# Designing a nanobody against a Methanomicrobiales adenylyltransferase

The surface this nanobody covers combines exposed hydrophobic side chains, accessible backbone and a cluster of acidic residues. It belongs to a protein adenylyltransferase from Methanomicrobiales, and the sequence shown may be one domain of that protein. Every structure and binding outcome here comes from computer prediction, and none from an assay.

Target: MTESQSIKEDVLAKLKVHLPELRERFGIETIGIFGSVSRGEDRPESDVDVLYTFRPGESTLANLVSLGAYLEELFGRKVDLIAERSLSPYIRSEVIAEVVMI

Starting nanobody: QVKLEESGGGLVQAGGSLRLSCAASGSTSGIYNMGWFRQAPGKEREFVADIILMRGRTYYADSVKGRFTIYRDNYKNTVYLQMNSLKPEDTAVYYCNAWDLVTDEHYWGQGTQVTVSS

Co-folded model of the target and the binder:
Amino acid sequence: MTESQSIKEDVLAKLKVHLPELRERFGIETIGIFGSVSRGEDRPESDVDVLYTFRPGESTLANLVSLGAYLEELFGRKVDLIAERSLSPYIRSEVIAEVVMI
Amino acid sequence: QVKLEESGGGLVQAGGSLRLSCAASGSTSGIYNMGWFRQAPGKEREFVADIILMRGRTYYADSVKGRFTIYRDNYKNTVYLQMNSLKPEDTAVYYCNAWDLVTDEHYWGQGTQVTVSS
């Protein structure tokens, strides 16, 4: 019962459907999920942890804020946006080990 | 374009505490995250802790989890590293680091020495 309550597959399906708009409107190069949702261990109050990169020239605070708002509306959950380039090599390897990229 | 100034290092006995500070000045509006690295003599610089400024999400190296806490002061572009239960193995020069999301530039402080004696 509790495993069937995870939003993992819903989030992944929504990301796949919306990927063209994410690329076009927000300048996304890559996007994926990690953390509890990617592991299917999320609770109803869990944020969706999103790992992303922007295309060159698209890395702006305006794009970041707009992307966050868009994804929160899309998932009906708080979204924690993490820029891949912000991660130290140690943390990056841990995140990459569990990330599900679209 | 961004200057990072660390402070708060010093000598402390094992089991003690210190708080490091890193103040960012200059063109700081694009800074996405700030964090701490450390380097002991003869060893490679290693990650300690990081905070993403917008939402306050933190990351820690396994060796410091539960003992160190990174946090920020939103008004002063300053991050802190509270270091508790210090061990001789924590002895190192601690460096502040920041990454500017807009320019894709990394900034480093000059470092502050932390020495933990038994």

Numbering is sequential along each chain, not by an antibody scheme. Mutations are always in the nanobody, and target residues are called out as such. Each design is compared with its parent, the best design so far.

## CDR1, CDR2 and the hydrophobic surface

Problem: S29 in CDR1 only grazes target L61. What does S29L do?

Solution: It is expected to hurt greatly, and the nanobody cannot be placed reliably. So slight an original contact does not explain this.

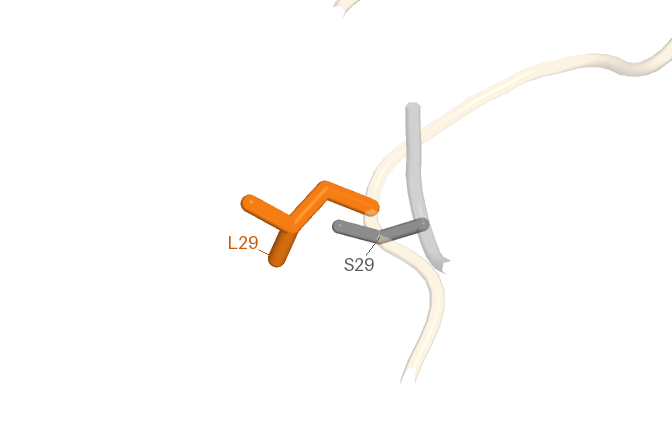
S29L, with no target residue near enough to draw; close-ups show old side chains in gray, new ones in orange and target residues in blue. The close-ups each come from a single predicted structure, whose polar contacts are dashed; some don't hold up in repeat predictions, and the text doesn't count them.

Problem: Y59 in CDR2 rests against target L87 and I91. How does Y59M fare?

Solution: Predicted binding is far worse, with no dependable pose. Methionine is hydrophobic, but its flexible chain may be a poor substitute for a flat ring.

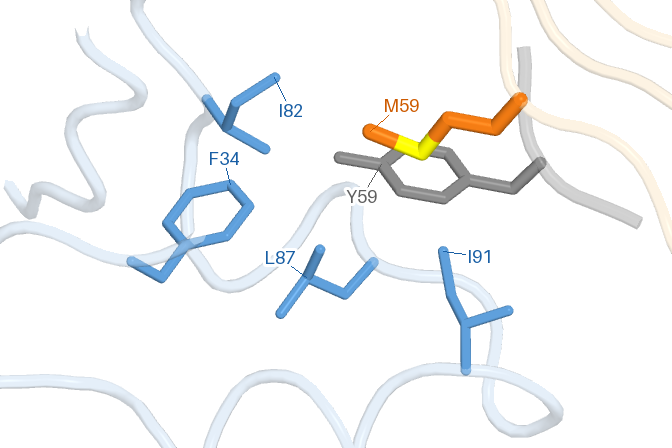
Y59M with target F34, I82, L87 and I91.

Problem: S29 grazes target L61, and Y59 meets target L87 and I91. R57 lies against target F34, D80 and I82 and forms salt bridges with target D49 and D80. L101 touches target S59 and T60, its backbone hydrogen-bonding to the former. What follows from S29N, R57I, Y59S and L101P together?

Solution: The set is expected to hurt badly, and the pose becomes uncertain. It removes a charge, a ring and a backbone NH at once, so no single mutation can be blamed.

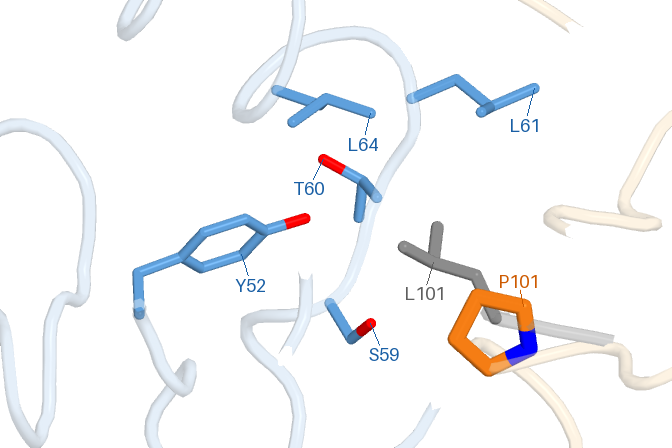
L101P, overlaid on the parent's pose, with target S59, T60, L61 and L64.

Problem: G30 in CDR1 has no lasting contact with the target. What is the effect of G30S?

Solution: This design is predicted to bind better and becomes the parent. Serine reaches target L61, and replacing glycine may also steady the loop.

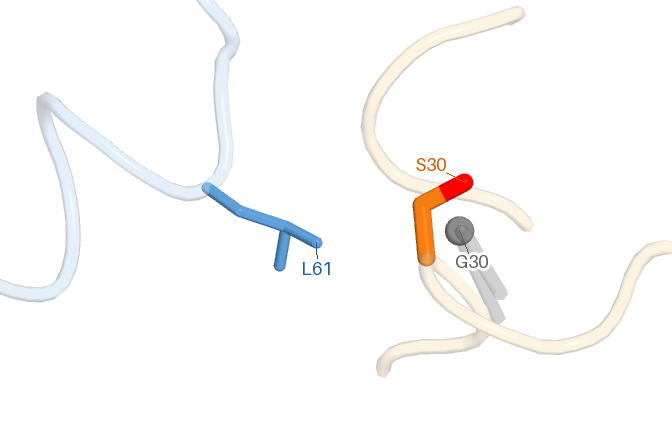
G30S with target L61.

Problem: Y59 still lies on target L87 and I91. What about Y59R?

Solution: Y59R is expected to hurt. Arginine keeps the contact with target I91 and hydrogen-bonds to target S86, backbone included. However, it leaves target L87, and nanobody N33 loses its own bond to that serine's backbone. The new bonds apparently do not repay these losses.

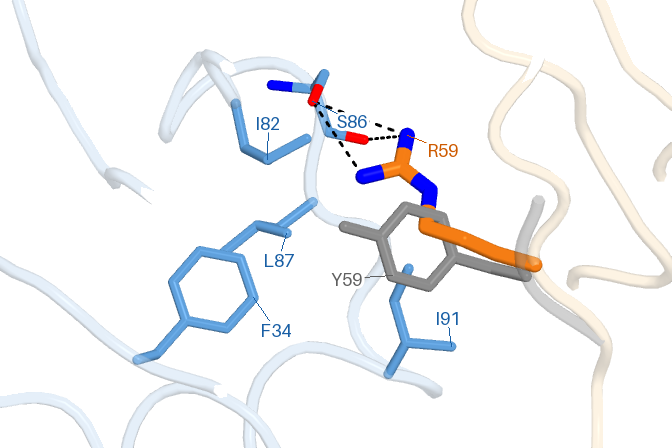
Y59R with target I82, S86, L87 and I91.

Problem: Y32 in CDR1 sits among target L64, A83 and S86 and hydrogen-bonds to the backbone of target L81 and A83. How does Y32W compare?

Solution: It is predicted to bind far worse, and no reliable complex emerges. The double ring is probably too bulky for this site.

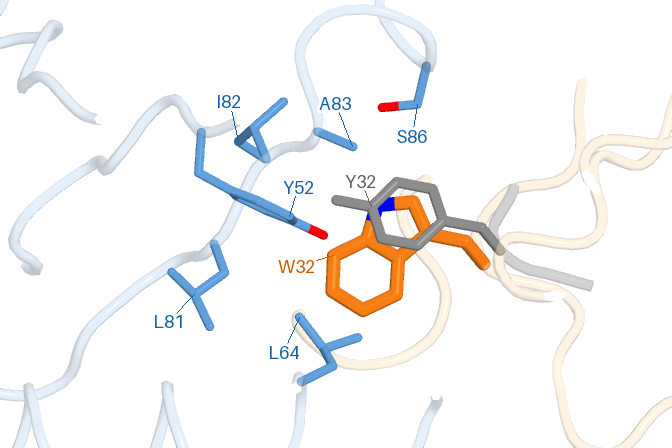
Y32W with target L64, L81, A83 and S86.

Problem: I31 makes no consistent target contact. Does I31L matter?

Solution: Yes, predicted binding is worse. Leucine makes no consistent contact either, so the contacts leave this unexplained.

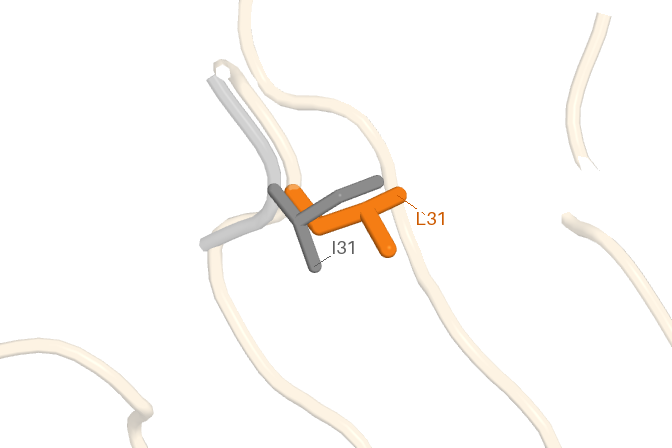
I31L, with no target residue near enough to draw.

Problem: S29 skims target L61, I52 touches target I82, and neither I31 nor H106 engages the target steadily. What comes of S29E, I31L, I52Y and H106K?

Solution: Together they are expected to help, and all four pass into the new parent, including I31L, which was unfavorable alone. E29 still only skims the target, while L31 and K106 stay clear. Nanobody Y52 keeps the contact with target I82, leans on target S86 and hydrogen-bonds to it, backbone included.

Elsewhere, Y32 gains a hydrogen bond to the target's own Y52, A61 meets target Y90, and Y59 leaves target L87. The new tyrosine is a plausible contributor, but this design does not isolate it.

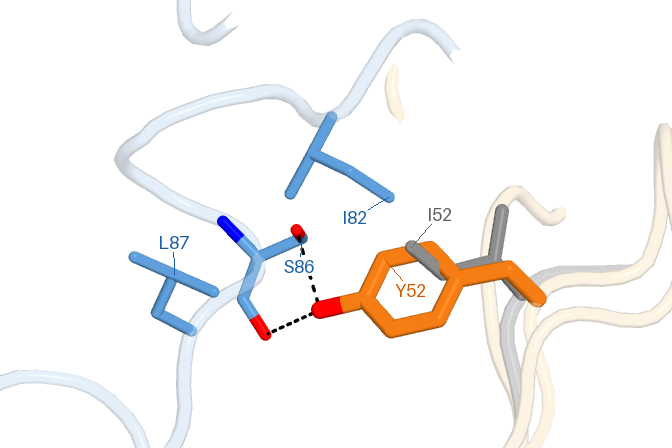
I52Y with target I82, S86 and L87.

## The acidic cluster and the central contacts

Problem: In the parent, R55 forms a salt bridge with target E72, lies near target K78, and touches target V79 and bonds to its backbone. Y59 meets target I91, and W99 covers target A83, R85 and S86. L101 touches target L64 and bonds through its backbone to target S59. What happens with R55M, Y59V, W99A and L101H?

Solution: The design is predicted to bind much worse, and it docks differently. M55 lands on target E24 and R25, V59 on target G57, and the H101 backbone bonds to target R23, while A99 has no lasting partner. Removing several anchors together probably leaves too little to hold the original site.

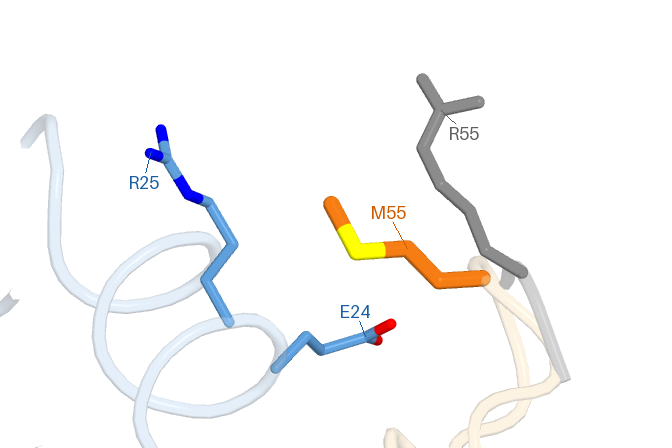
R55M with target E24 and R25, the parent overlaid on this design's pose.

Problem: R57 rests on target F34 and pairs with target D49 and D80. How does R57W perform?

Solution: A large drop in binding is predicted, with no settled pose. Tryptophan offers hydrophobic surface but cannot form the salt bridges, which likely matter more beside these aspartates.

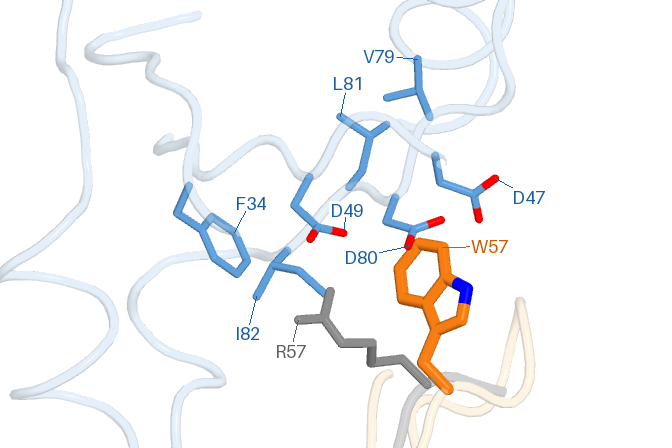
R57W with target F34, D49, D80 and I82.

Problem: Y32 contacts target L64, A83 and S86, and hydrogen-bonds to target Y52 and the backbone of target L81 and A83. What does Y32F change?

Solution: It is expected to help, and it is carried forward. The hydrogen bonds go, but the ring keeps its packing and adds target I82. R55 gains a salt bridge with target D47 and contact with target K78, while A61 leaves target Y90. A snug nonpolar ring seems to matter more here than the hydroxyl, which is costly to strip of water.

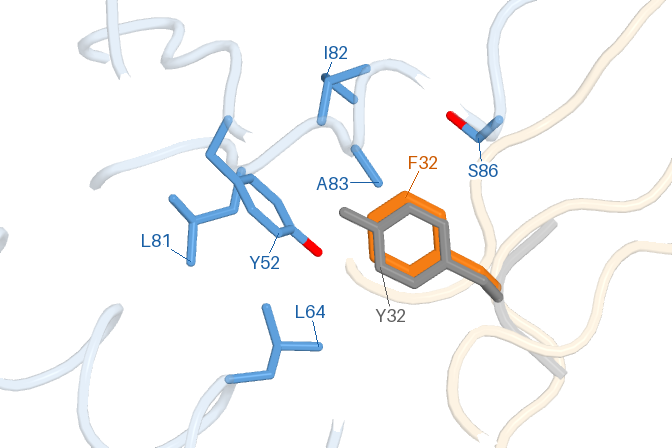
Y32F with target Y52, L64, L81, I82, A83 and S86.

Problem: L101 in CDR3 lies against target L64, with a backbone bond to target S59. What does L101D do?

Solution: Predicted binding falls sharply, and the placement is unreliable. Aspartate could still make the backbone bond, so the likelier trouble is replacing hydrophobic contact with a charge.

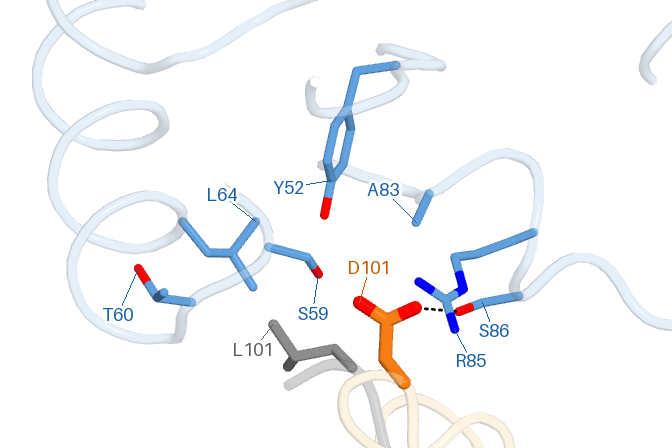
L101D with target S59, T60 and L64.

Problem: Y59 now rests only on target I91. How does Y59K fare?

Solution: It is expected to hurt severely, leaving no clear pose. Methionine, arginine and lysine all fall short here, which suggests that a long flexible chain cannot replace the ring.

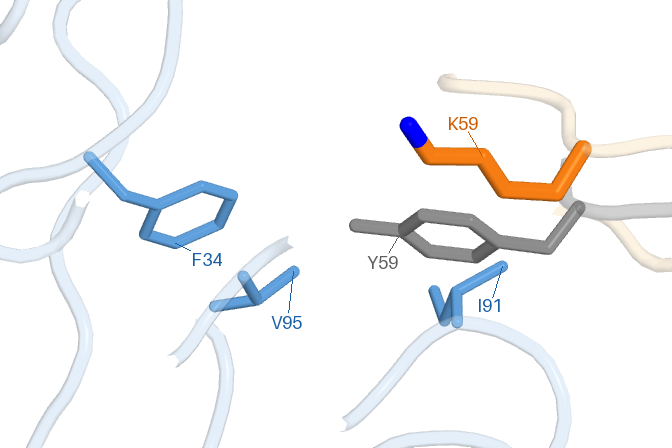
Y59K with target F34, I91 and V95.

Problem: R55 pairs with target D47 and lies against target D80 and the like-charged target K78. What is the result of R55D?

Solution: The design is predicted to bind far worse and cannot be docked with confidence. Aspartate might suit the lysine, but it probably repels the more numerous acidic residues nearby.

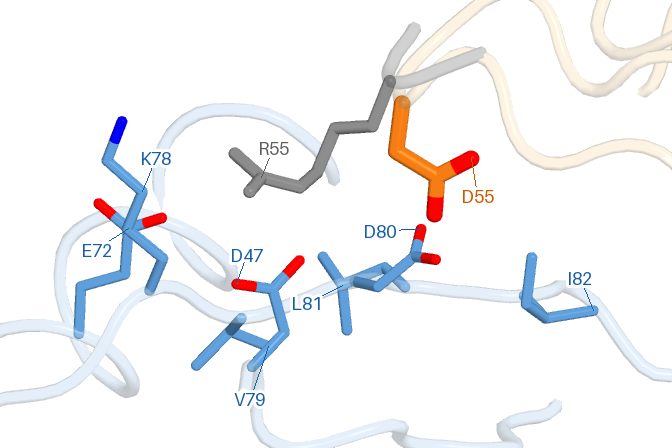
R55D, overlaid on the parent's pose, with target D47, E72, K78 and D80.

## The rim and the aromatic contacts

Problem: V102 in CDR3 brushes target S59, T60 and L61. What follows from V102Y?

Solution: It is expected to hurt considerably. Tyrosine settles on target T60 and D104 gains packing against target R85, but S30 loses target L61 and R57 loses target I82. The ring may push neighboring loops out of place.

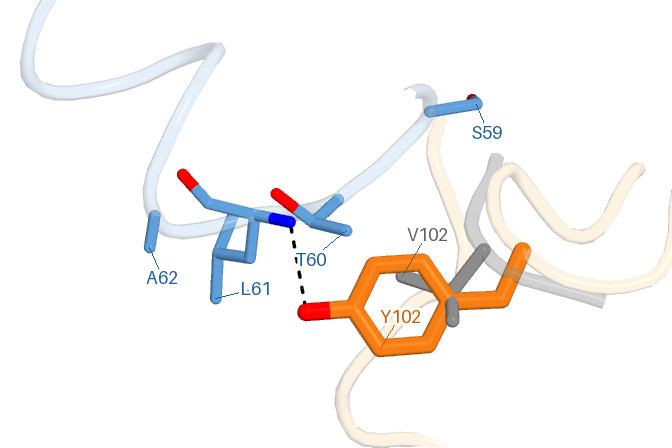
V102Y with target S59, T60, L61 and A62.

Problem: E29 grazes target L61, and S30 rests on it. R57 touches target F34 and I82 and pairs with target D49 and D80. L101 meets target L64 and bonds to target S59. What do E29K, S30V, R57H and L101K do together?

Solution: Much worse binding is predicted, without a trustworthy pose. Weakening the charge at 57 and adding one at 101 echo R57W and L101D, but the four effects cannot be separated.

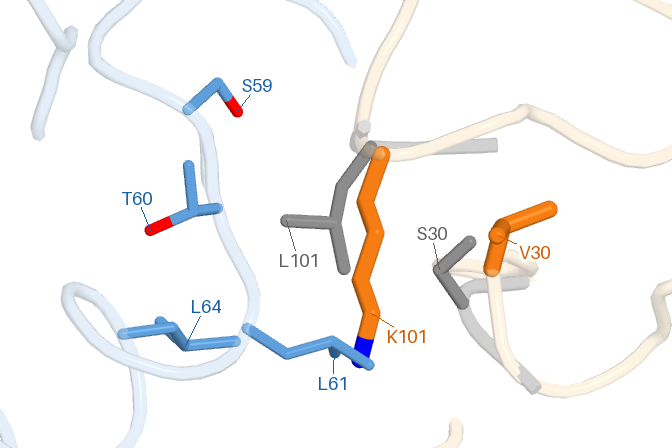
L101K and S30V, overlaid on the parent's pose, with target S59, T60, L61 and L64.

Problem: F32 nestles among target L64, I82, A83 and S86. How does F32W compare?

Solution: It is expected to hurt greatly, and the pose is again uncertain. As with Y32W, the site appears to have room for only a single ring.

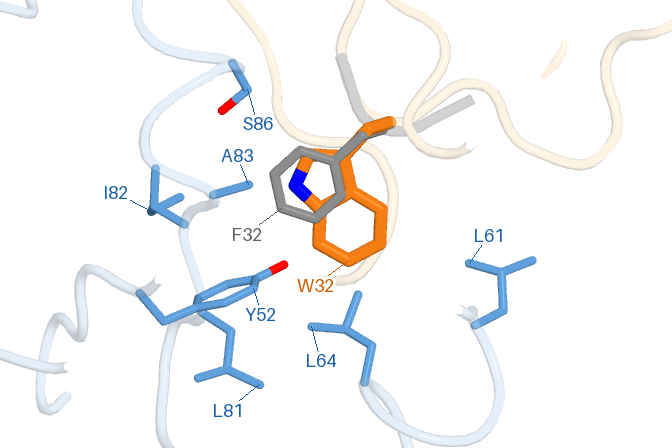
F32W with target L64, I82, A83 and S86.

Problem: Nanobody Y52 touches target I82 and S86 and hydrogen-bonds to the serine. What does the reversion Y52I do?

Solution: This design is predicted to bind worse. Isoleucine keeps only target I82. Y59 regains target L87 and L101 regains target T60, while R55 moves away from target K78 and R57 from target I82. Tested alone, the tyrosine does contribute, probably through its hold on target S86.

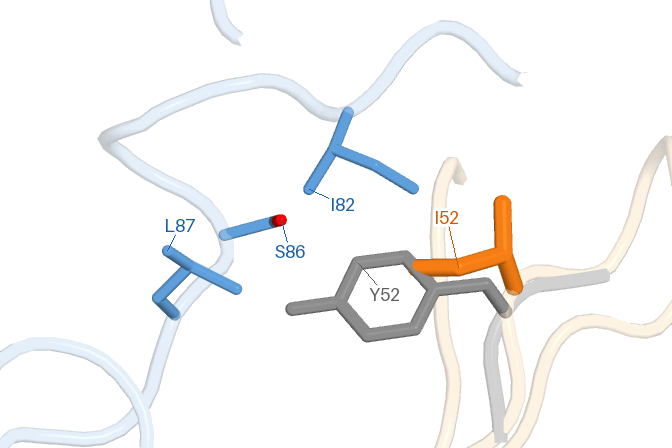
Y52I with target I82, S86 and L87.

Problem: V102 lies lightly against target S59, T60 and L61. What about V102F?

Solution: Predicted binding is far worse. Phenylalanine presses on all of these residues and D104 gains packing against target R85, yet S30 again loses target L61. Both rings disturb that contact, which points to bulk as the problem.

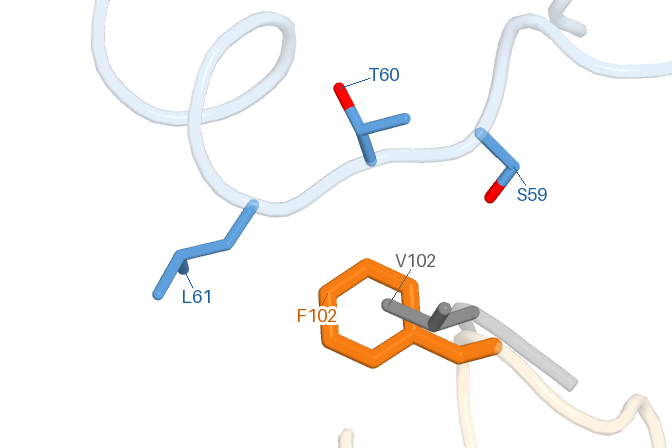
V102F with target S59, T60 and L61.

## What this target wants

The best design carries S29E, G30S, I31L, Y32F, I52Y and H106K. It is predicted to bind far better than the start, with a confidently modelled interface.

Final nanobody: QVKLEESGGGLVQAGGSLRLSCAASGSTESLFNMGWFRQAPGKEREFVADIYLMRGRTYYADSVKGRFTIYRDNYKNTVYLQMNSLKPEDTAVYYCNAWDLVTDEKYWGQGTQVTVSS

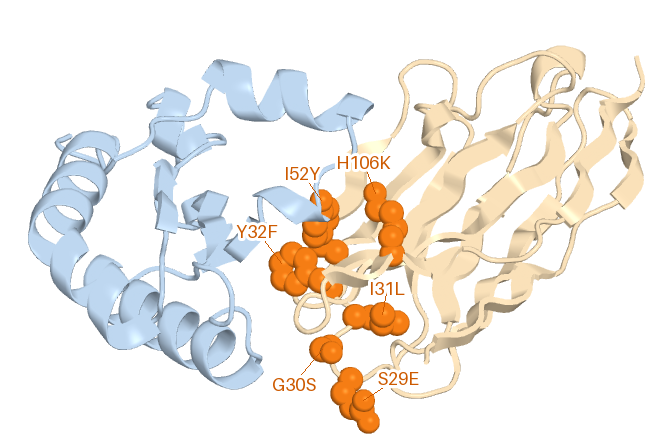
The final complex, with the target in pale blue, the nanobody in pale orange and side chains that differ from the start as orange spheres.

At the center, the predictions favor phenylalanine at nanobody position 32, against target L64, I82 and A83, and tyrosine at 52 to hydrogen-bond with target S86. They favor keeping tyrosine at 59 on target I91, leucine at 101 on target L64, and arginines at 55 and 57 facing target D47, D49 and D80. At the rim, serine at 30 reaches target L61, and a compact valine suits 102.

N33, F47, W99 and D104 also hold the stretch from target A83 to I91 in the model, though none is tested alone.

The predictions argue against tryptophan at 32, long flexible chains at 59, an acid at 55 or 101, loss of the charge at 57, and aromatic rings at 102. Even positions with little target contact need care, as S29L and I31L show.